The starting design is a nanobody with no well-defined place on its target, an N-acetyltransferase from Muribaculaceae. All structures and binding effects described here come from computation, not measurement.

The target sequence: MIIQEQKWANHTRILIVDEYASVQLEIFDKPQFGSLNITAFIYNLWTDPDHRRKGYAKRMLAAAEREAASHGQSSVFLDWNLKDTPQAIREWYMRNGYAEVGFNSTGDYSRLKKELNTTKR

The starting nanobody: QVQLVETGGGSVQAGDSLTLSCAASERLSSINDIGWYRQVPGKEREPVAALENVLGMPNYADSVEGRFTISRDNAKNTMYLRMSSLKPEDTAVYYCAALKISAYVGPKYYWGQGTQVTVSS

The predicted pose of the binder on its target:
């Protein structure tokens, strides 16, 4: 598992890569997206289609959550495309502790939130 | 396969402005992230500016914040980097890069051939 950080003026981008999976995490210096006060956003979660249903996606999601917690975040957010994502994927996020909290500005994506267990050690 | 072609590089004096263009072979909306990186000989490529498809926000490296502006023209499938108040330390080869996630290949960065920017003091 490789973790690469890129520092930008207003946020840090963290790319997490394994042999058959990857995920990106954005940590914003200031709250984003209005009343939701988003400071940690997970996107581009991917698994190799020939290695699906082997726990790679769950490990990447957990790794992004741990990185967010290590950067002092108490919650993480993500969007998933309402038109292109099967219902089973939505249910999978729910089983992993995510709850719907709204939509993106165009209404094409559902916005999910998970509260993190921030342990200092 | 995403093909990217950079144009607009050249030699200028410190304090001048220059605009780079990046023409993509696909609609920009079908690309997950697109942005600008630069490389000085003997150093790794470093991020300069990016546009994220889901977040919709421009991102900048600390060293260019307030001087550079990234933008896009969806009708022309073209991304721009407007560079103002150029400094000799901005001298580099500038690359347009696109992240595309596909079921066959997964996450892959596609790179242009680069365009040289030289800033004389």
């Amino acid at each position: 598992m490789i973790i690469q950080e890129q520092k930008w003026a207003n946020h840090t981008r963290i790319l997490i890569v394994d042999e058959y999976a990857s995920v990106q995490l954005e940590i914003f210096d200031k709250p984003q997206f209005g009343s939701l006060n988003i400071t940690a956003f997970i996107y581009n979660l991917w698994t190799d289609p020939d290695h699906r249903r082997k726990g790679y996606a769950k490990r990447m999601l957990a790794a992004a959550e741990r990185e967010a917690a290590s950067h002092g975040q108490s919650s993480v957010f993500l969007d998933w495309n309402l038109k292109d994502t099967p219902q089973a994927i939505r249910e999978w996020y729910m089983r992993n502790g995510y709850a719907e909290v709204g939509f993106n500005s165009t209404g094409d994506y559902s916005r999910l939130k998970k509260e993190l267990n921030t342990t200092k050690r | 396969q995403v093909q990217l072609v950079e144009t607009g590089g050249g030699s200028v004096q410190a304090g001048d402005s220059l605009t780079l263009s990046c023409a993509a072979s696909e609609r920009l909306s079908s690309i997950n992230d697109i942005g600008w990186y630069r490389q000085v000989p003997g150093k790794e490529r470093e991020p300069v500016a990016a546009l994220e498809n889901v977040l919709g926000m421009p991102n900048y490296a600390d060293s260019v914040e307030g001087r550079f502006t990234i933008s896009r023209d969806n009708a022309k499938n073209t991304m721009y980097l407007r560079m103002s108040s150029l400094k000799p330390e901005d001298t580099a080869v500038y690359y347009c890069a696109a992240l595309k996630i596909s079921a066959y290949v997964g996450p892959k960065y596609y790179w242009g051939q680069g365009t040289q920017v030289t800033v004389s003091s």

Residues are numbered sequentially along each chain, rather than by an antibody scheme. All substitutions are in the nanobody, whose binding loops are CDR1, CDR2 and CDR3. Each variant is built on and compared with the working design, the best one so far.

What does Y109W, a larger aromatic in CDR3, do?

Result: It is a poorer predicted binder. Neither the tyrosine nor the tryptophan version docks convincingly, so no contacts explain the difference.

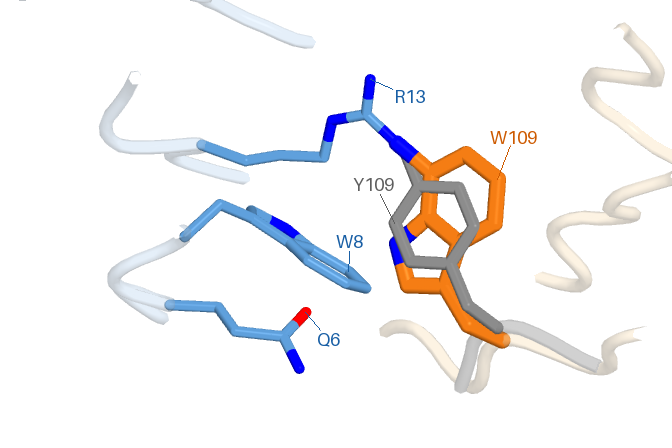
Y109W near target Q6, W8 and R13, with the old binder laid onto the new pose, the old side chain gray, the new one orange and target residues blue. Throughout, dashed lines are the polar contacts of just the one model drawn; some don't hold up in repeat predictions, and the text doesn't count them.

What if D33L+E52M replaces two acids in CDR1 and CDR2 with hydrophobic side chains?

Result: Predicted affinity falls. Removing both charges leaves the nanobody's position as uncertain as before, and the starting sequence remains the working design.

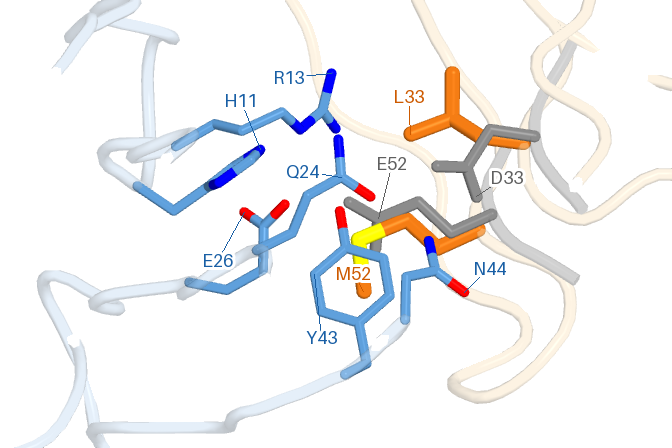
D33L and E52M with target H11, R13, Q24, E26, Y43 and N44.

How does D33Y+M57I+I101E, one substitution in each loop, compare?

Result: This variant underperforms in silico. There is still no dependable interface to inspect, and the effects of the three substitutions cannot be separated.

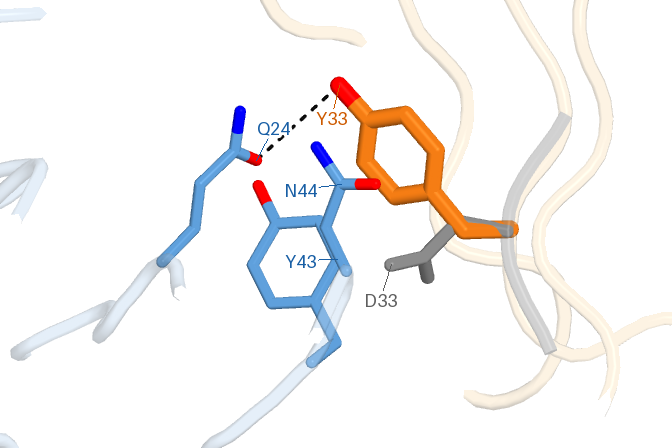
D33Y near target Q24, Y43 and N44, with the old binder laid onto the new pose.

What happens when L99F puts an aromatic ring at the start of CDR3?

Result: Predicted affinity rises sharply. With leucine the nanobody has no settled position; with phenylalanine it docks, F99 lying against L15 and Q24 on the target's strands. The broad, flat ring probably covers this patch better than a branched leucine can. This variant becomes the working design.

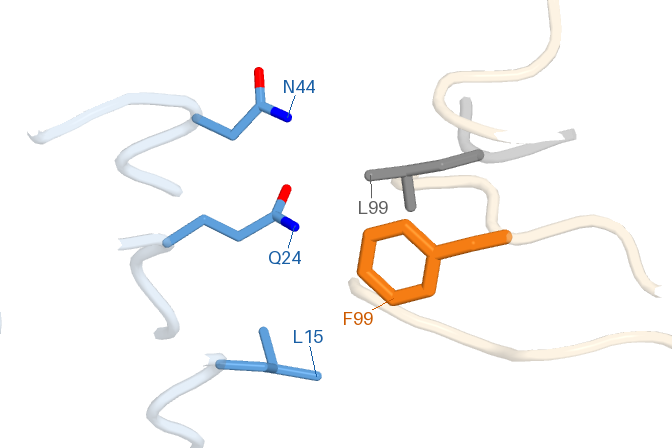
L99F with target L15, Q24 and N44.

What does Y104D, an acid in place of a CDR3 ring, change?

Result: It is predicted to impair binding severely. Y104 rests against P49 in a target loop, and with aspartate the nanobody no longer docks reliably. Aromatic rings stack well on proline, and a short, charged side chain is probably a poor substitute. Y104 stays.

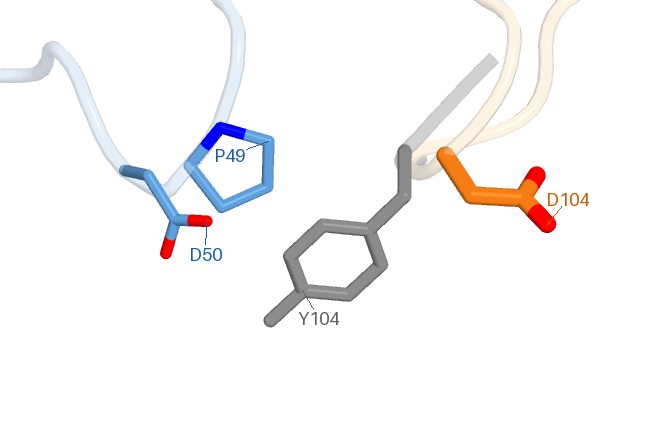
Y104D near target P49 and D50, with the variant laid onto the earlier design's pose.

How do the three modest changes in D33E+V54T+Y109W add up?

Result: Together they are expected to enhance affinity, and all three carry forward. E33 keeps the salt bridge that D33 makes with target R13. T54 preserves valine's packing against target Y43 and, being similar in shape but polar, adds a hydrogen bond to target N44. W109 only grazes target Q6, giving up tyrosine's hydrogen bond.

Elsewhere, the nanobody's N59 gains a hydrogen bond to target R13, its M57 meets target F33, and its L55 trades target F28 for Y43. The new hydrogen bonds may help, but no single substitution can take the credit. Y109W, unfavorable alone in the starting design, may simply be a passenger.

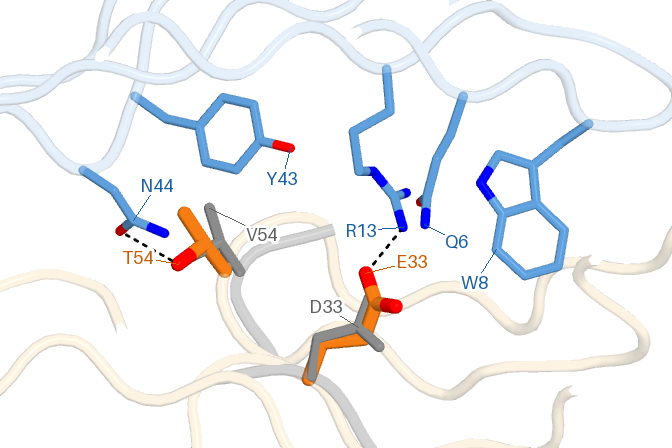
V54T and D33E with target Q6, W8, R13, Y43 and N44.

What comes of E52Q, which removes a CDR2 charge while keeping the shape?

Result: The variant is a poorer predicted binder, so E52 stays. Glutamate lies against target R13 and Y43. Glutamine keeps that packing and hydrogen-bonds to both, while the nanobody's E65 gains contact with target A9. These gains do not explain the decline; perhaps a negative charge near the arginine is worth more than the added bonds.

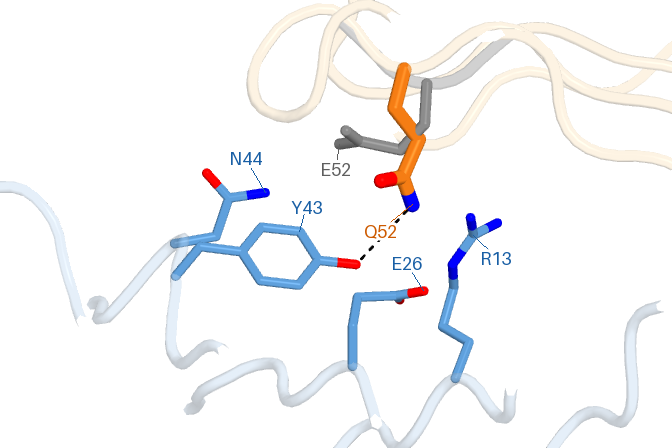
E52Q with target R13, E26, Y43 and N44.

What if E33L+S102V makes two polar positions hydrophobic?

Result: Predicted affinity falls steeply. In the working design, E33 pairs with target R13 and the backbone of S102, in CDR3, hydrogen-bonds to target W46. The variant has no clear binding mode. Leucine cannot form the salt bridge, and branched valine might disturb the loop's backbone, so either could be responsible.

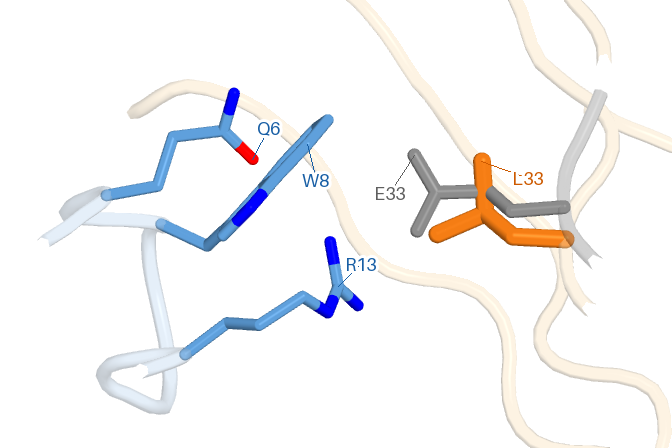
E33L with target Q6, W8 and R13.

How does A103E+K108R, adding an acid and exchanging a base in CDR3, fare?

Result: Predicted affinity is essentially unchanged, and neither substitution is kept. E103 retains alanine's backbone hydrogen bond to target W46 and adds packing against target P49, without evident net benefit. Position 108 makes no consistent contact with the target as either lysine or arginine.

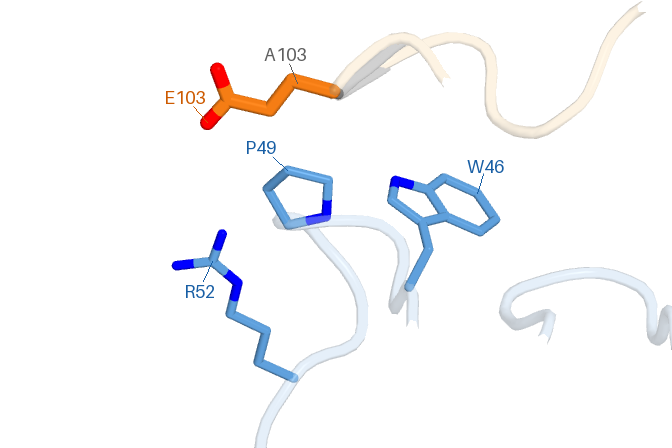
A103E with target W46, P49 and R52.

What follows from L55G+I101L, removing one side chain and reshaping another?

Result: The pair is expected to reduce affinity greatly. In CDR2, L55 nestles against target E26, F41 and Y43, while I101 in CDR3 lies against target N44 and W46. The variant cannot be placed with confidence. Glycine removes packing surface and may loosen the loop, though leucine's different branching could also contribute.

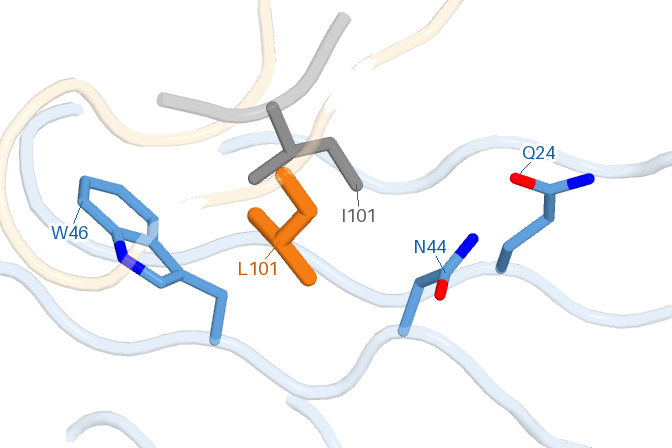
I101L with target Q24, N44 and W46.

What does E33F+N59W+G106R, with a larger side chain in every loop, do?

Result: It underperforms badly in silico and loses its defined position. Phenylalanine cannot replace the salt bridge from E33 to target R13. N59 fits against target W8 and H11 and hydrogen-bonds to H11 and R13, an arrangement that bulky tryptophan is unlikely to reproduce. G106 just brushes target W46, where arginine may lack room. Any of these could account for the loss.

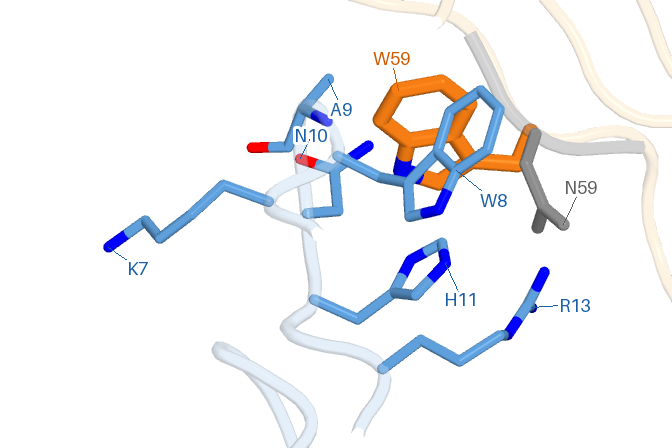
N59W near target W8, H11 and R13, with the variant laid onto the earlier design's pose.

And E33D+F99K+Y104Q, which shortens an acid and exchanges two rings for polar side chains?

Result: This is a far poorer predicted binder, with no reliable docking. Aspartate at 33 can pair with target R13, as it does in an earlier working design. The likelier causes are the loss of F99 from target L15 and Q24 and of Y104 from target P49, consistent with the single substitutions at those positions.

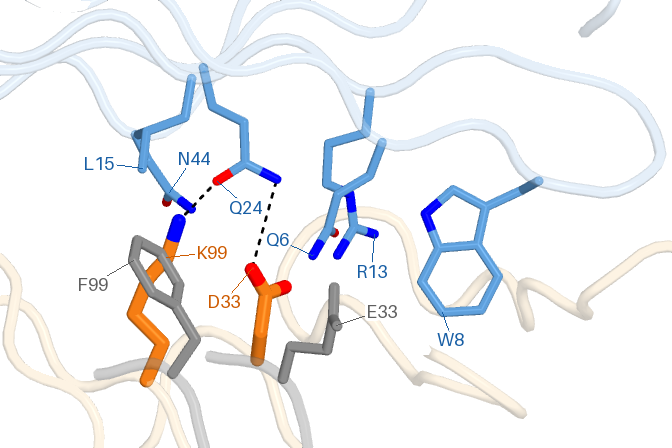
E33D and F99K with target Q6, W8, R13, L15, Q24 and N44.

What is the effect of P107S alone, in CDR3?

Result: It is predicted to impair binding heavily. P107 tucks against target V17, S22 and W46, whereas the serine variant finds no settled position. Proline supplies both a nonpolar ring and a constrained backbone, and losing either could explain the result.

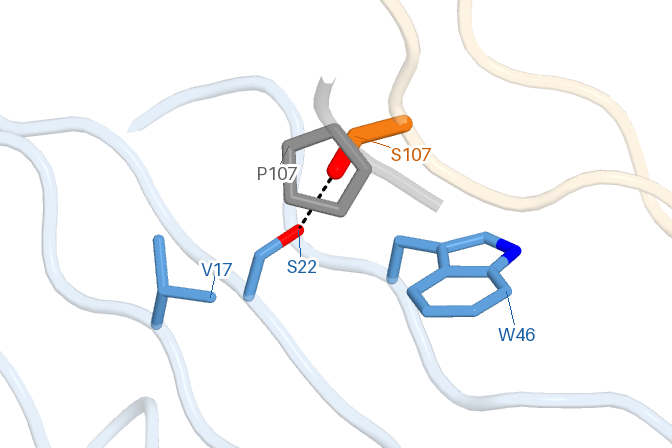
P107S with target V17, S22 and W46.

What if F99Y+G106Y introduces two tyrosines into CDR3?

Result: Predicted affinity falls a long way, and the interface is no longer well defined. The added hydroxyl at 99 may fit poorly where phenylalanine meets target L15 and Q24. Alternatively, replacing G106, which lightly touches target W46, may crowd or distort the loop. This variant cannot distinguish the two.

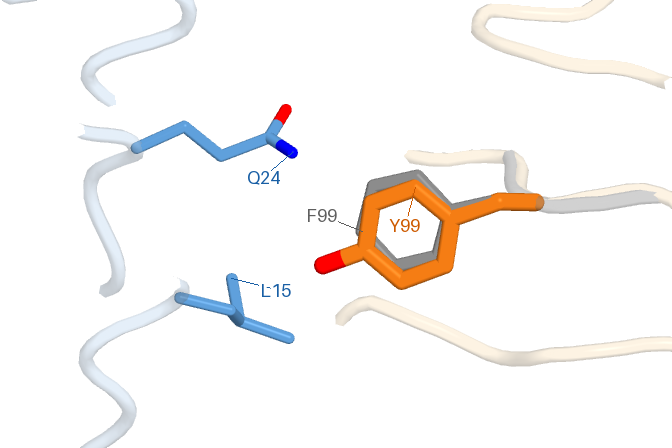
F99Y near target L15 and Q24, with the variant laid onto the earlier design's pose.

How does P58I+A103D, replacing a CDR2 proline and adding a short CDR3 acid, compare?

Result: It is a better predicted binder and becomes the working design. D103 gives up alanine's backbone hydrogen bond to target W46, but rests against target P49 and forms a salt bridge with target R52. The earlier E103 makes no such bridge, suggesting that the shorter acid positions its charge more suitably.

Neither P58 nor I58 contacts the target consistently, yet the packing shifts elsewhere. The nanobody's P47, T54 and M57 gain packing with target Q6, N44 and H11, respectively, while its E52, L55 and M57 lose packing with target R13, E26 and F33. The salt bridge is a plausible explanation, but a reshaped CDR2 could share the credit.

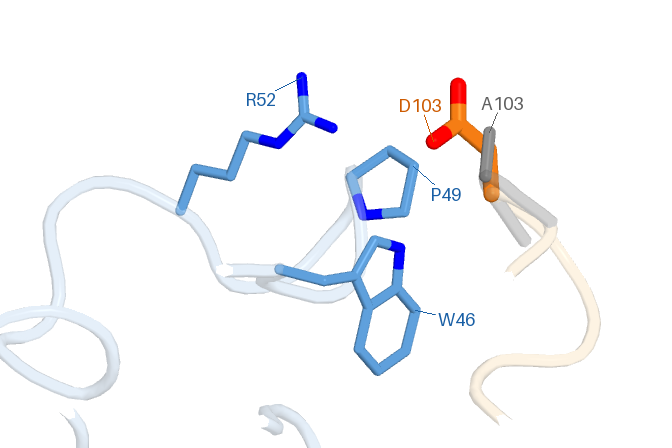
A103D with target W46, P49 and R52.

This last variant is the best overall. It carries D33E+V54T+P58I+L99F+A103D+Y109W, has a confidently modelled interface and far outperforms the starting design in silico.

Its sequence: QVQLVETGGGSVQAGDSLTLSCAASERLSSINEIGWYRQVPGKEREPVAALENTLGMINYADSVEGRFTISRDNAKNTMYLRMSSLKPEDTAVYYCAAFKISDYVGPKWYWGQGTQVTVSS

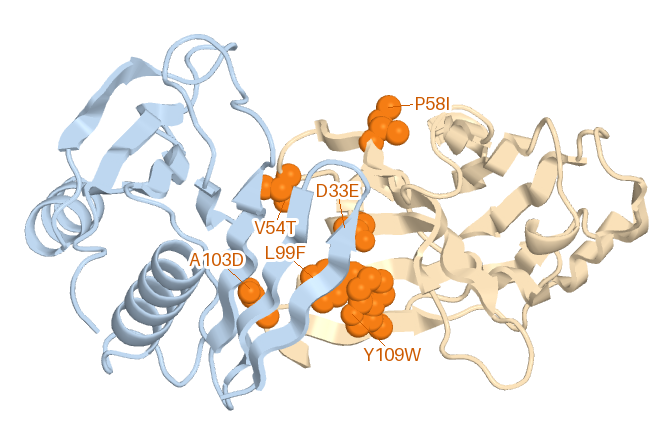
The final complex, with the target pale blue, the nanobody pale orange and side chains that differ from the start as orange spheres.

For this target, the predictions favor a CDR3 that lays rings against the surface: phenylalanine at 99 on target L15, tyrosine at 104, which meets target P49 in earlier working designs, and proline at 107 against target V17, S22 and W46. These have the clearest support, since each is tested by a single substitution, as is the preference for glutamate over glutamine at 52.

Combined variants suggest the rest more tentatively: acids at 33 and 103 for target R13 and R52, threonine at 54 and asparagine at 59 for hydrogen bonds to target N44 and H11, and branched hydrophobic side chains at 55 and 101 for the target's aromatic F41, Y43 and W46. The nanobody's framework also takes part, with Y37, P47, Y60, D62 and E65 lining the target stretch from Q6 to N10. The predictions argue against trading the contacting CDR3 rings for polar side chains, removing the acids near target R13 and, less certainly, adding bulk at 59 or 106.